# Reshaping a minibinder against a C_GCAxxG_C_C family protein

The surface covered by this binder, on a C_GCAxxG_C_C family protein, centres on a helix with exposed proline, leucine, phenylalanine and valine side chains. Charged residues on that helix and on neighbouring segments surround this nonpolar patch.

Target sequence: MSEVEKAVSCFNEGFMCSQAVLSAYAEQFGLDHEAALRVSAAFGGGMGRMGETCGAVTGAFMVIGLKYGRTAVQDTQSHEKTTRLVKEFVDRFKSINGSILCRELLGCDLSTPDGLKTFVDKKLRDSLCAKFVRDAAEIVEQLLK

Starting binder, a helical design of 69 residues: QNYYEEYYYSYDYLQYLYKKYKNDDAKGEPKRLRRLIEIYEEAERLYKEAKGDKKKQREAVELFIDFLI

Structure prediction before any mutation:
Amino acid sequence: MSEVEKAVSCFNEGFMCSQAVLSAYAEQFGLDHEAALRVSAAFGGGMGRMGETCGAVTGAFMVIGLKYGRTAVQDTQSHEKTTRLVKEFVDRFKSINGSILCRELLGCDLSTPDGLKTFVDKKLRDSLCAKFVRDAAEIVEQLLK
Amino acid sequence: QNYYEEYYYSYDYLQYLYKKYKNDDAKGEPKRLRRLIEIYEEAERLYKEAKGDKKKQREAVELFIDFLI
């Protein structure tokens, strides 16, 4: 099963979008599965259900950082590469989906009662968020090559 | 606005969402269906234990809604 398929499967199982994307790549880059789920958990629902940056996007950032992030302040090459890949990810994701903000991607704000009702009533998790998870994982897969 | 907020945290809405998603998720992922049932049962238990405490009732319904997002 590809990492993209692992991410979508994890999301369809019931995990948050950020957990799905990070956990699909985590062990490949030295982060155990449980730790990946824990560290990414807070980013779901556009960061704690605030409708901010989409969890599929923040999950992708964590994957990029996990592979390329600097661990020494003087490692300017790793830092520059990480920043560049994040910007490239955002450009590609926006090109497909129009935004990186959860409330803009969904057309409703999960931080409000009305927005949350719209989300659950229209089942936007299945019709939109699953697509965002797939798109994010596909973009990351290309960027990691 | 106030009507929708009260309905969101009602026992009737909790049951409505459960019935709606259980029927649809029965066609999908077996692990998700199992978790849906488990989370609903916990949410229902917490709601009943709240005994009219609106804050605790809201927290119980939010437990199930959070699984749906």

Every structure and binding effect here was computed rather than measured. Each step made two changes to the template, meaning the best design up to that point. Changed residues always belong to the binder.

## Step 1: Tyr4→Phe and Tyr8→Leu

In the binder's first helix, Tyr4 grazed target Asp114, while Tyr8 rested against target Pro113 and Lys117. Together, the changes appeared to boost predicted binding greatly, and both entered the template.

Phe4 settled against target Asp114 and Lys117, and Leu8 kept its predecessor's partners. Less polar side chains may suit the proline ring and lysine's carbon stem, though neither change can be credited alone.

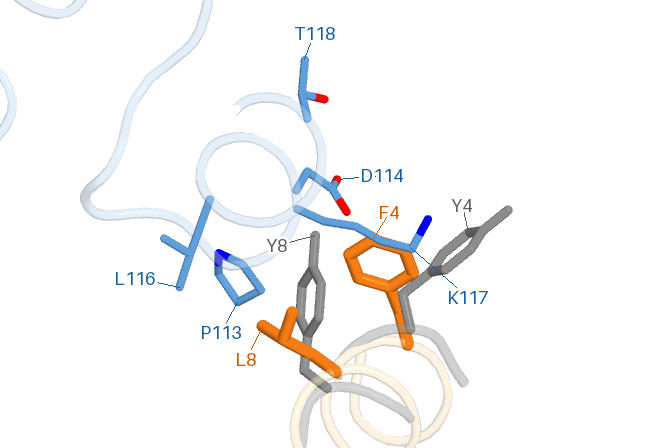
Tyr8→Leu and Tyr4→Phe, with old side chains gray, new ones orange, and target residues including Pro113, Asp114 and Lys117 blue. Each close-up shows one of several predicted models, with close polar atoms joined by dashes; the text follows the consensus of the predictions, so the two can differ.

## Step 2: Leu17→Phe and Arg35→Glu

Leu17, in the second helix, touched target Val120, and Arg35, in the third, formed a salt bridge with target Glu13. The binder bearing both changes fell far below the template in the predictions.

It could not be placed reliably on the target, so its contacts are unknown. Glutamate may have repelled Glu13, and phenylalanine may have crowded Val120.

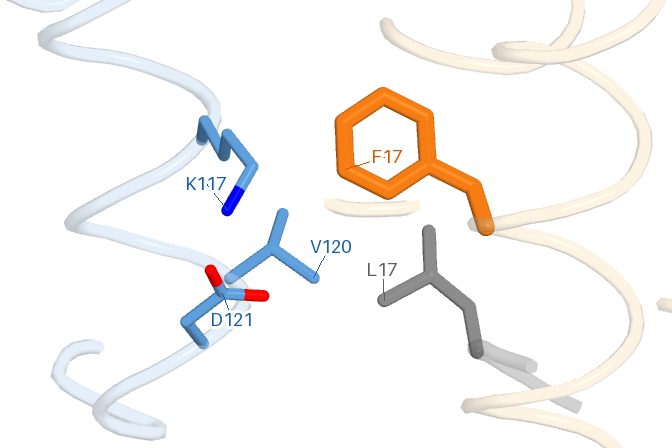
Leu17→Phe near target Lys117, Val120 and Asp121.

## Step 3: Tyr21→Glu and Phe67→Thr

Tyr21, in the second helix, lay against target Val120 and Lys123 and hydrogen-bonded to the valine's backbone. Phe67, in the fourth, had no lasting target contact. In this variant, the binder's modelled hold was far weaker.

No dependable binding arrangement emerged. Glutamate probably could not replace tyrosine's ring and hydrogen-bond donor, while losing Phe67 might have disturbed the binder's own fold.

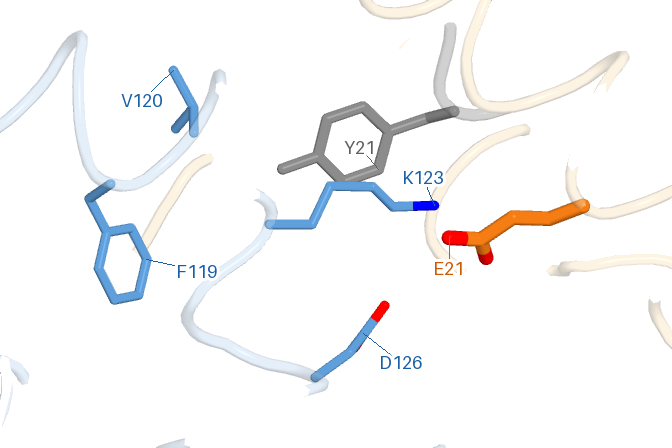
Tyr21→Glu, with the variant overlaid on the earlier design's pose, near target Val120, Lys123 and Asp126.

## Step 4: Phe4→Tyr and Tyr13→Ser

Phe4 contacted target Asp114 and Lys117. Tyr13, in the second helix, touched the same lysine and hydrogen-bonded to target Asp121. By the calculations, this pair appeared to compromise binding.

Tyr4 retained both partners, but Ser13 made no consistent contact. The likelier cost was at position 13, where serine seems too short to reach Asp121.

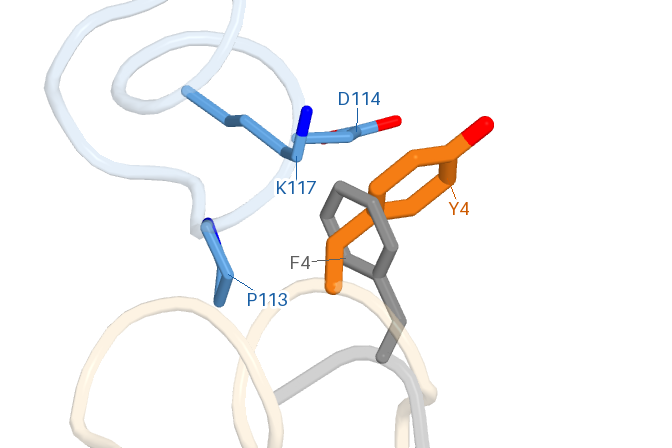
Phe4→Tyr beside target Pro113, Asp114 and Lys117.

## Step 5: Leu17→Met and Asp66→Ser

Leu17 sat against target Val120, and Asp66, in the fourth helix, formed a salt bridge with target Arg49. The binder carrying these changes was predicted to underperform the template.

Met17 still met Val120, whereas Ser66 only brushed Arg49. Binder Glu62 picked up a salt bridge to that arginine, but perhaps could not make up for the missing aspartate.

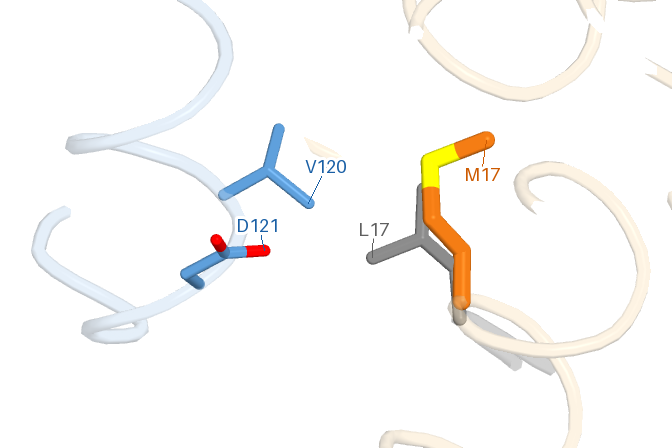
Leu17→Met next to target Val120 and Asp121.

## Step 6: Leu17→Trp and Arg35→His

The template's Leu17 touched target Val120, while Arg35 engaged both the charge and the backbone of target Glu13. With these replacements, the computed hold was much weaker.

Trp17 added a hydrogen bond to target Asp121, and His35 made one to Glu13 without the salt bridge. However, binder Phe4, Tyr13 and Lys20 all lost contacts, suggesting that the bulky tryptophan may have unsettled the surrounding interface.

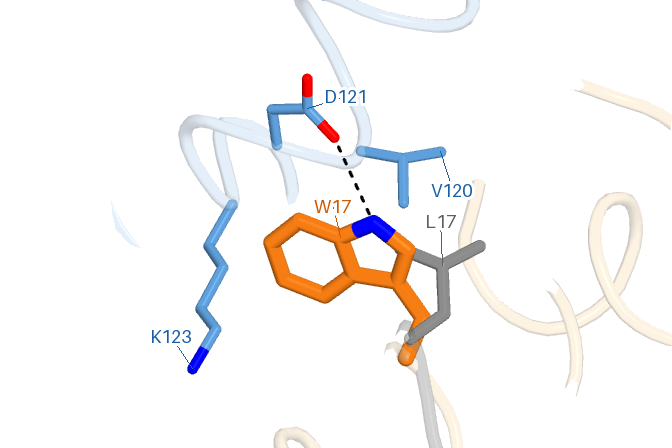
Leu17→Trp alongside target Val120, Asp121 and Lys123.

## Step 7: Glu5→Tyr and Leu8→Trp

Both first-helix residues leaned on target Pro113, and Leu8 also reached target Lys117. In the modelling, the changes appeared to compromise binding severely.

The complex was too uncertain to interpret. Two large rings may have needed more room than the surface around the proline allows.

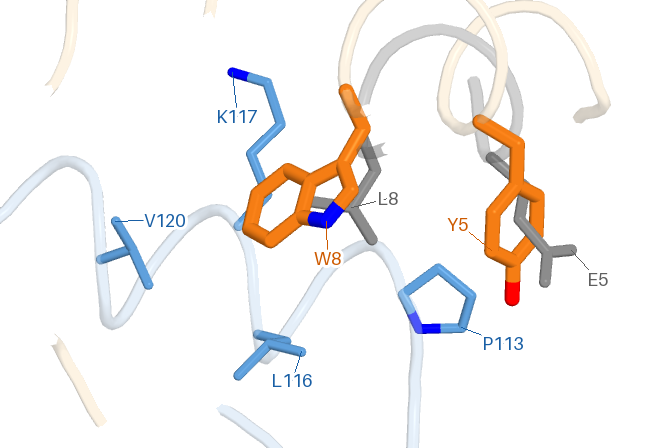
Leu8→Trp and Glu5→Tyr near target Pro113, Leu116 and Lys117.

## Step 8: Phe4→Trp and Ile69→Thr

Phe4 lay against target Asp114 and Lys117. Ile69, the binder's last residue, nestled among target Arg49, Leu116 and Phe119, its backbone hydrogen-bonded to target Arg125. The resulting binder trailed the template in predicted binding.

Trp4 kept only Lys117. Thr69 gained a hydrogen bond to Arg49 but lost Leu116 and Arg125, so a small polar side chain may fit this partly greasy site less well.

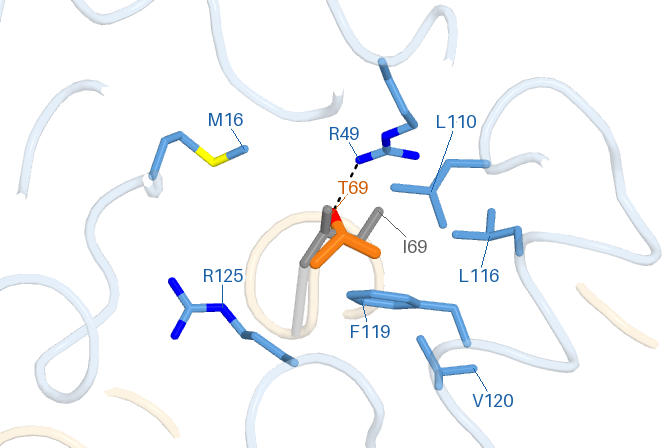
Ile69→Thr among target Arg49, Leu116, Phe119 and Arg125.

## Step 9: Lys20→Leu and Glu62→Asp

Lys20, in the second helix, touched target Asp121 and Lys123 and hydrogen-bonded to the aspartate's backbone. Glu62, in the fourth, had no stable partner in this template. The variant's predicted hold was stronger, and both changes were carried forward.

Leu20 kept both neighbours, now with a backbone hydrogen bond to Lys123, and Asp62 formed a salt bridge with target Arg49. That bridge, the removal of a positive charge beside Lys123, or both could explain the gain.

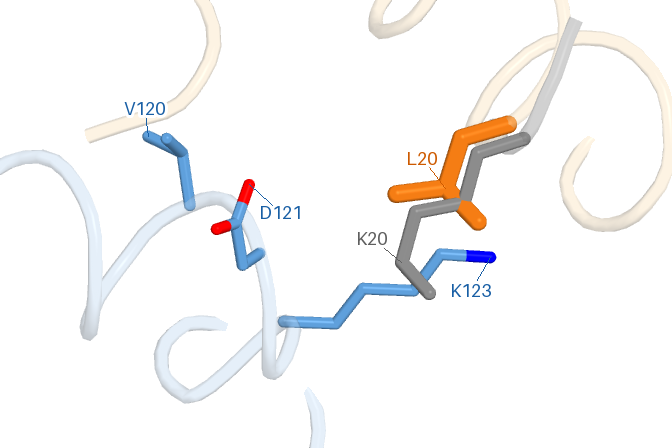
Lys20→Leu beside target Val120, Asp121 and Lys123.

## Step 10: Tyr9→Glu and Tyr13→Asp

Tyr9, in the first helix, skimmed target Arg49 and Leu116, while Tyr13 engaged target Lys117 and Asp121. These changes appeared to reduce computed binding sharply.

Neither acid found a lasting partner, and the first helix's contacts shifted. Asp13 plausibly hurt by replacing a hydrogen-bond donor with a negative charge near Asp121.

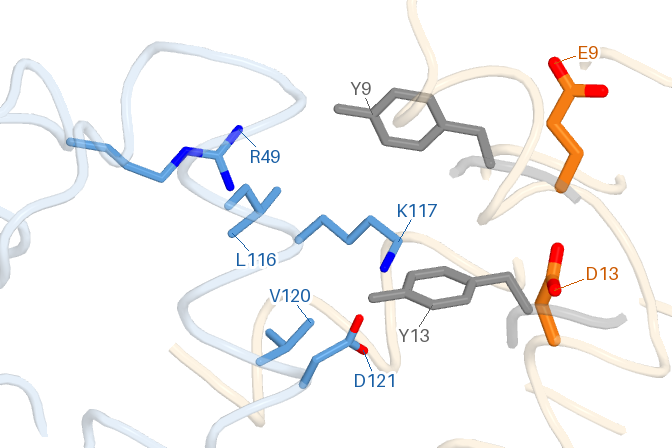
Tyr13→Asp and Tyr9→Glu with target Arg49, Leu116, Lys117 and Asp121.

## Step 11: Arg32→Leu and Leu68→His

Arg32, in the third helix, touched target Glu13 and the similarly charged target Arg125. Leu68, in the fourth, rested on target Val120. The binder with both changes was predicted to perform far worse than the template.

Its position on the target was unresolved. Any relief of charge repulsion may have been outweighed by losing arginine's contacts or by putting polar histidine against valine.

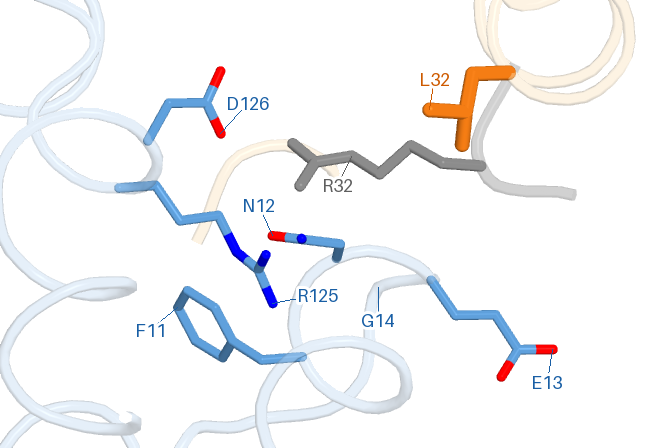
Arg32→Leu near target Glu13, Arg125 and Asp126.

## Step 12: Glu5→Met and Ile69→Trp

Glu5 contacted target Pro113, and Ile69 sat among target Arg49, Leu116 and Phe119. In this variant, the modelled grip was far weaker.

Met5 stayed on the proline. Trp69 kept isoleucine's partners and added target Met16 and Gly45, but binder Phe4 and Tyr7 lost contacts. Accommodating the large ring may have shifted the first helix.

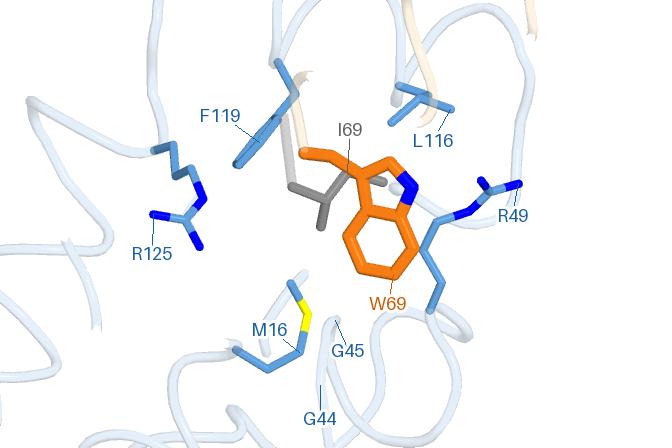
Ile69→Trp amid target Met16, Gly45, Arg49, Leu116 and Phe119.

## Step 13: Tyr13→Gln and Leu20→Gln

Tyr13 and Leu20 together covered target Lys117, Asp121 and Lys123. The glutamines appeared to compromise predicted binding heavily.

Both made only glancing contact. Flexible polar side chains probably cover this stretch less well than a ring and a branched hydrocarbon, and tyrosine's hydrogen bond was gone too.

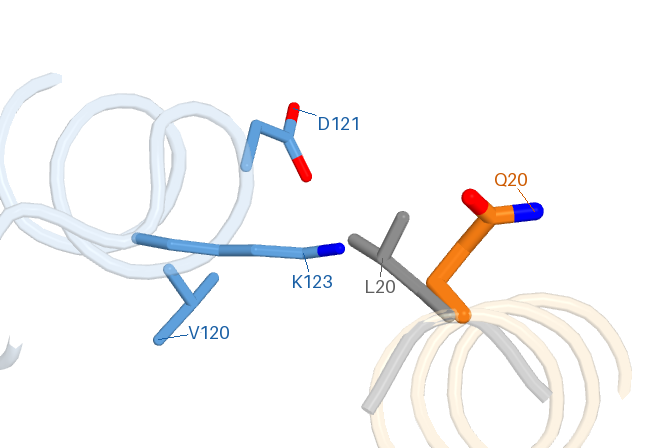
Leu20→Gln next to target Val120, Asp121 and Lys123.

## Step 14: Tyr7→Trp and Glu29→Thr

Tyr7, in the first helix, lay against target Lys117, and Glu29, in a loop, touched target Asn12. The binder bearing this pair underperformed the template in the calculations.

Trp7 preserved the lysine contact, while Thr29 let go of Asn12. That loss may have mattered, but the contacts offer no firm explanation.

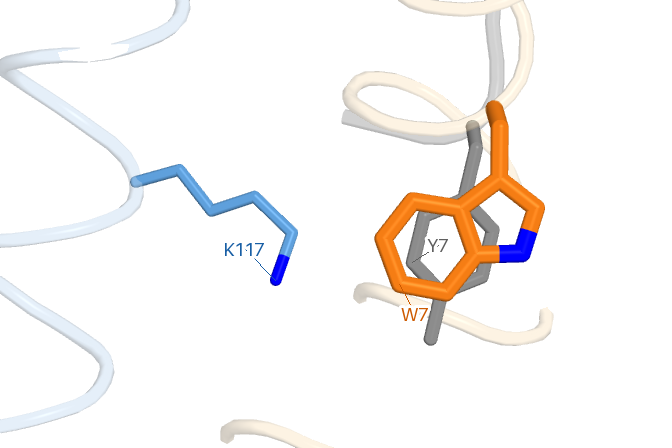
Tyr7→Trp beside target Lys117.

## Step 15: Tyr21→Trp and Asp62→Thr

Tyr21 engaged target Val120 and Lys123, and Asp62 paired with target Arg49. Here the binder's predicted hold was weaker.

Trp21 preserved tyrosine's contacts, including the hydrogen bond, and also reached target Arg125. Neutral Thr62 lost the salt bridge, which seems the likelier cause.

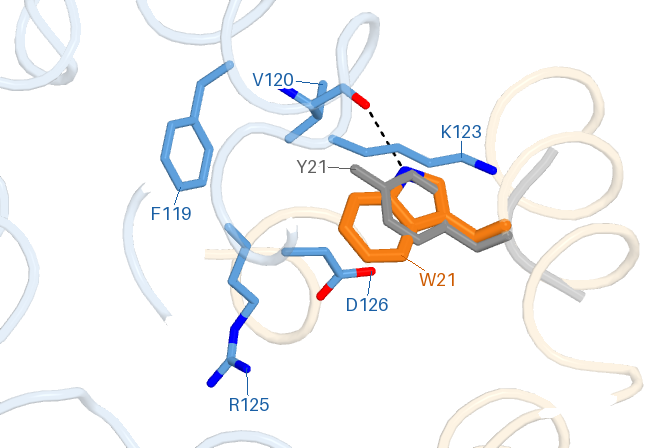
Tyr21→Trp near target Val120, Lys123 and Arg125.

## Step 16: Leu17→Ala and Arg35→Asn

Leu17 rested on target Val120, and Arg35 formed its salt bridge with target Glu13. The changes appeared to boost computed binding, and both were kept.

Ala17 hardly reached Val120, but binder Tyr13 now touched that valine, and binder Leu8 reached target Leu116. Asn35 hydrogen-bonded to the Glu13 backbone. Smaller side chains may have let the binder settle closer, consistent with the setbacks in every variant carrying a longer or bulkier residue at 17.

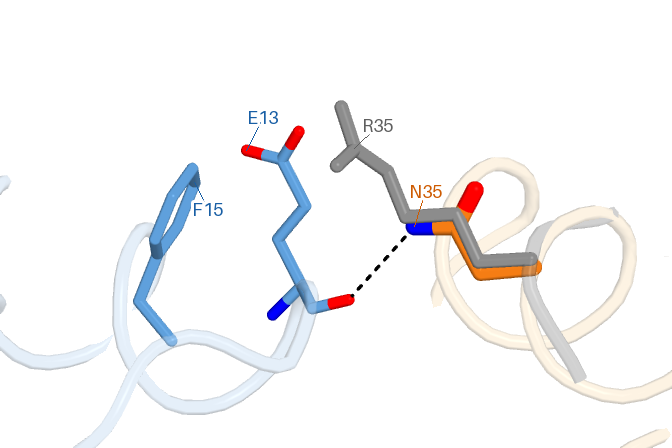
Arg35→Asn beside target Glu13 and Phe15.

## The final design

The best design overall combined Tyr4→Phe, Tyr8→Leu, Leu17→Ala, Lys20→Leu, Arg35→Asn and Glu62→Asp. Its predicted binding was far better than the starting binder's, and its interface was modelled with confidence.

Final sequence: QNYFEEYLYSYDYLQYAYKLYKNDDAKGEPKRLRNLIEIYEEAERLYKEAKGDKKKQREAVDLFIDFLI

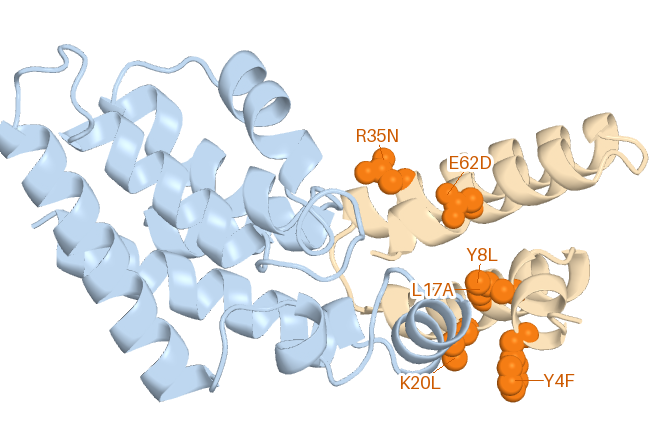
The whole final complex, with the target pale blue, the binder pale orange, and side chains that differ from the start as orange spheres.

## What this target wants

Because the changes came in pairs, preferences at single positions are inferences. The predictions favor moderately sized nonpolar side chains along the target helix: binder Phe4 and Leu8 around target Pro113 to Lys117, Leu20 beside target Lys123, Leu68 on target Val120, and Ile69 against target Leu116 and Phe119. At binder positions 13 and 21, they favor rings that also donate hydrogen bonds, to target Asp121 and the Val120 backbone respectively.

They also favor aspartates at binder positions 62 and 66 facing target Arg49, and a small residue at 17 combined with asparagine at 35. They disfavor extra bulk at 8, 17 and 69, nonaromatic polar replacements for Tyr13 or Tyr21, and removal of the acids facing Arg49. A bigger side chain's new contacts deserve caution, since they sometimes came with losses elsewhere and weaker predicted binding.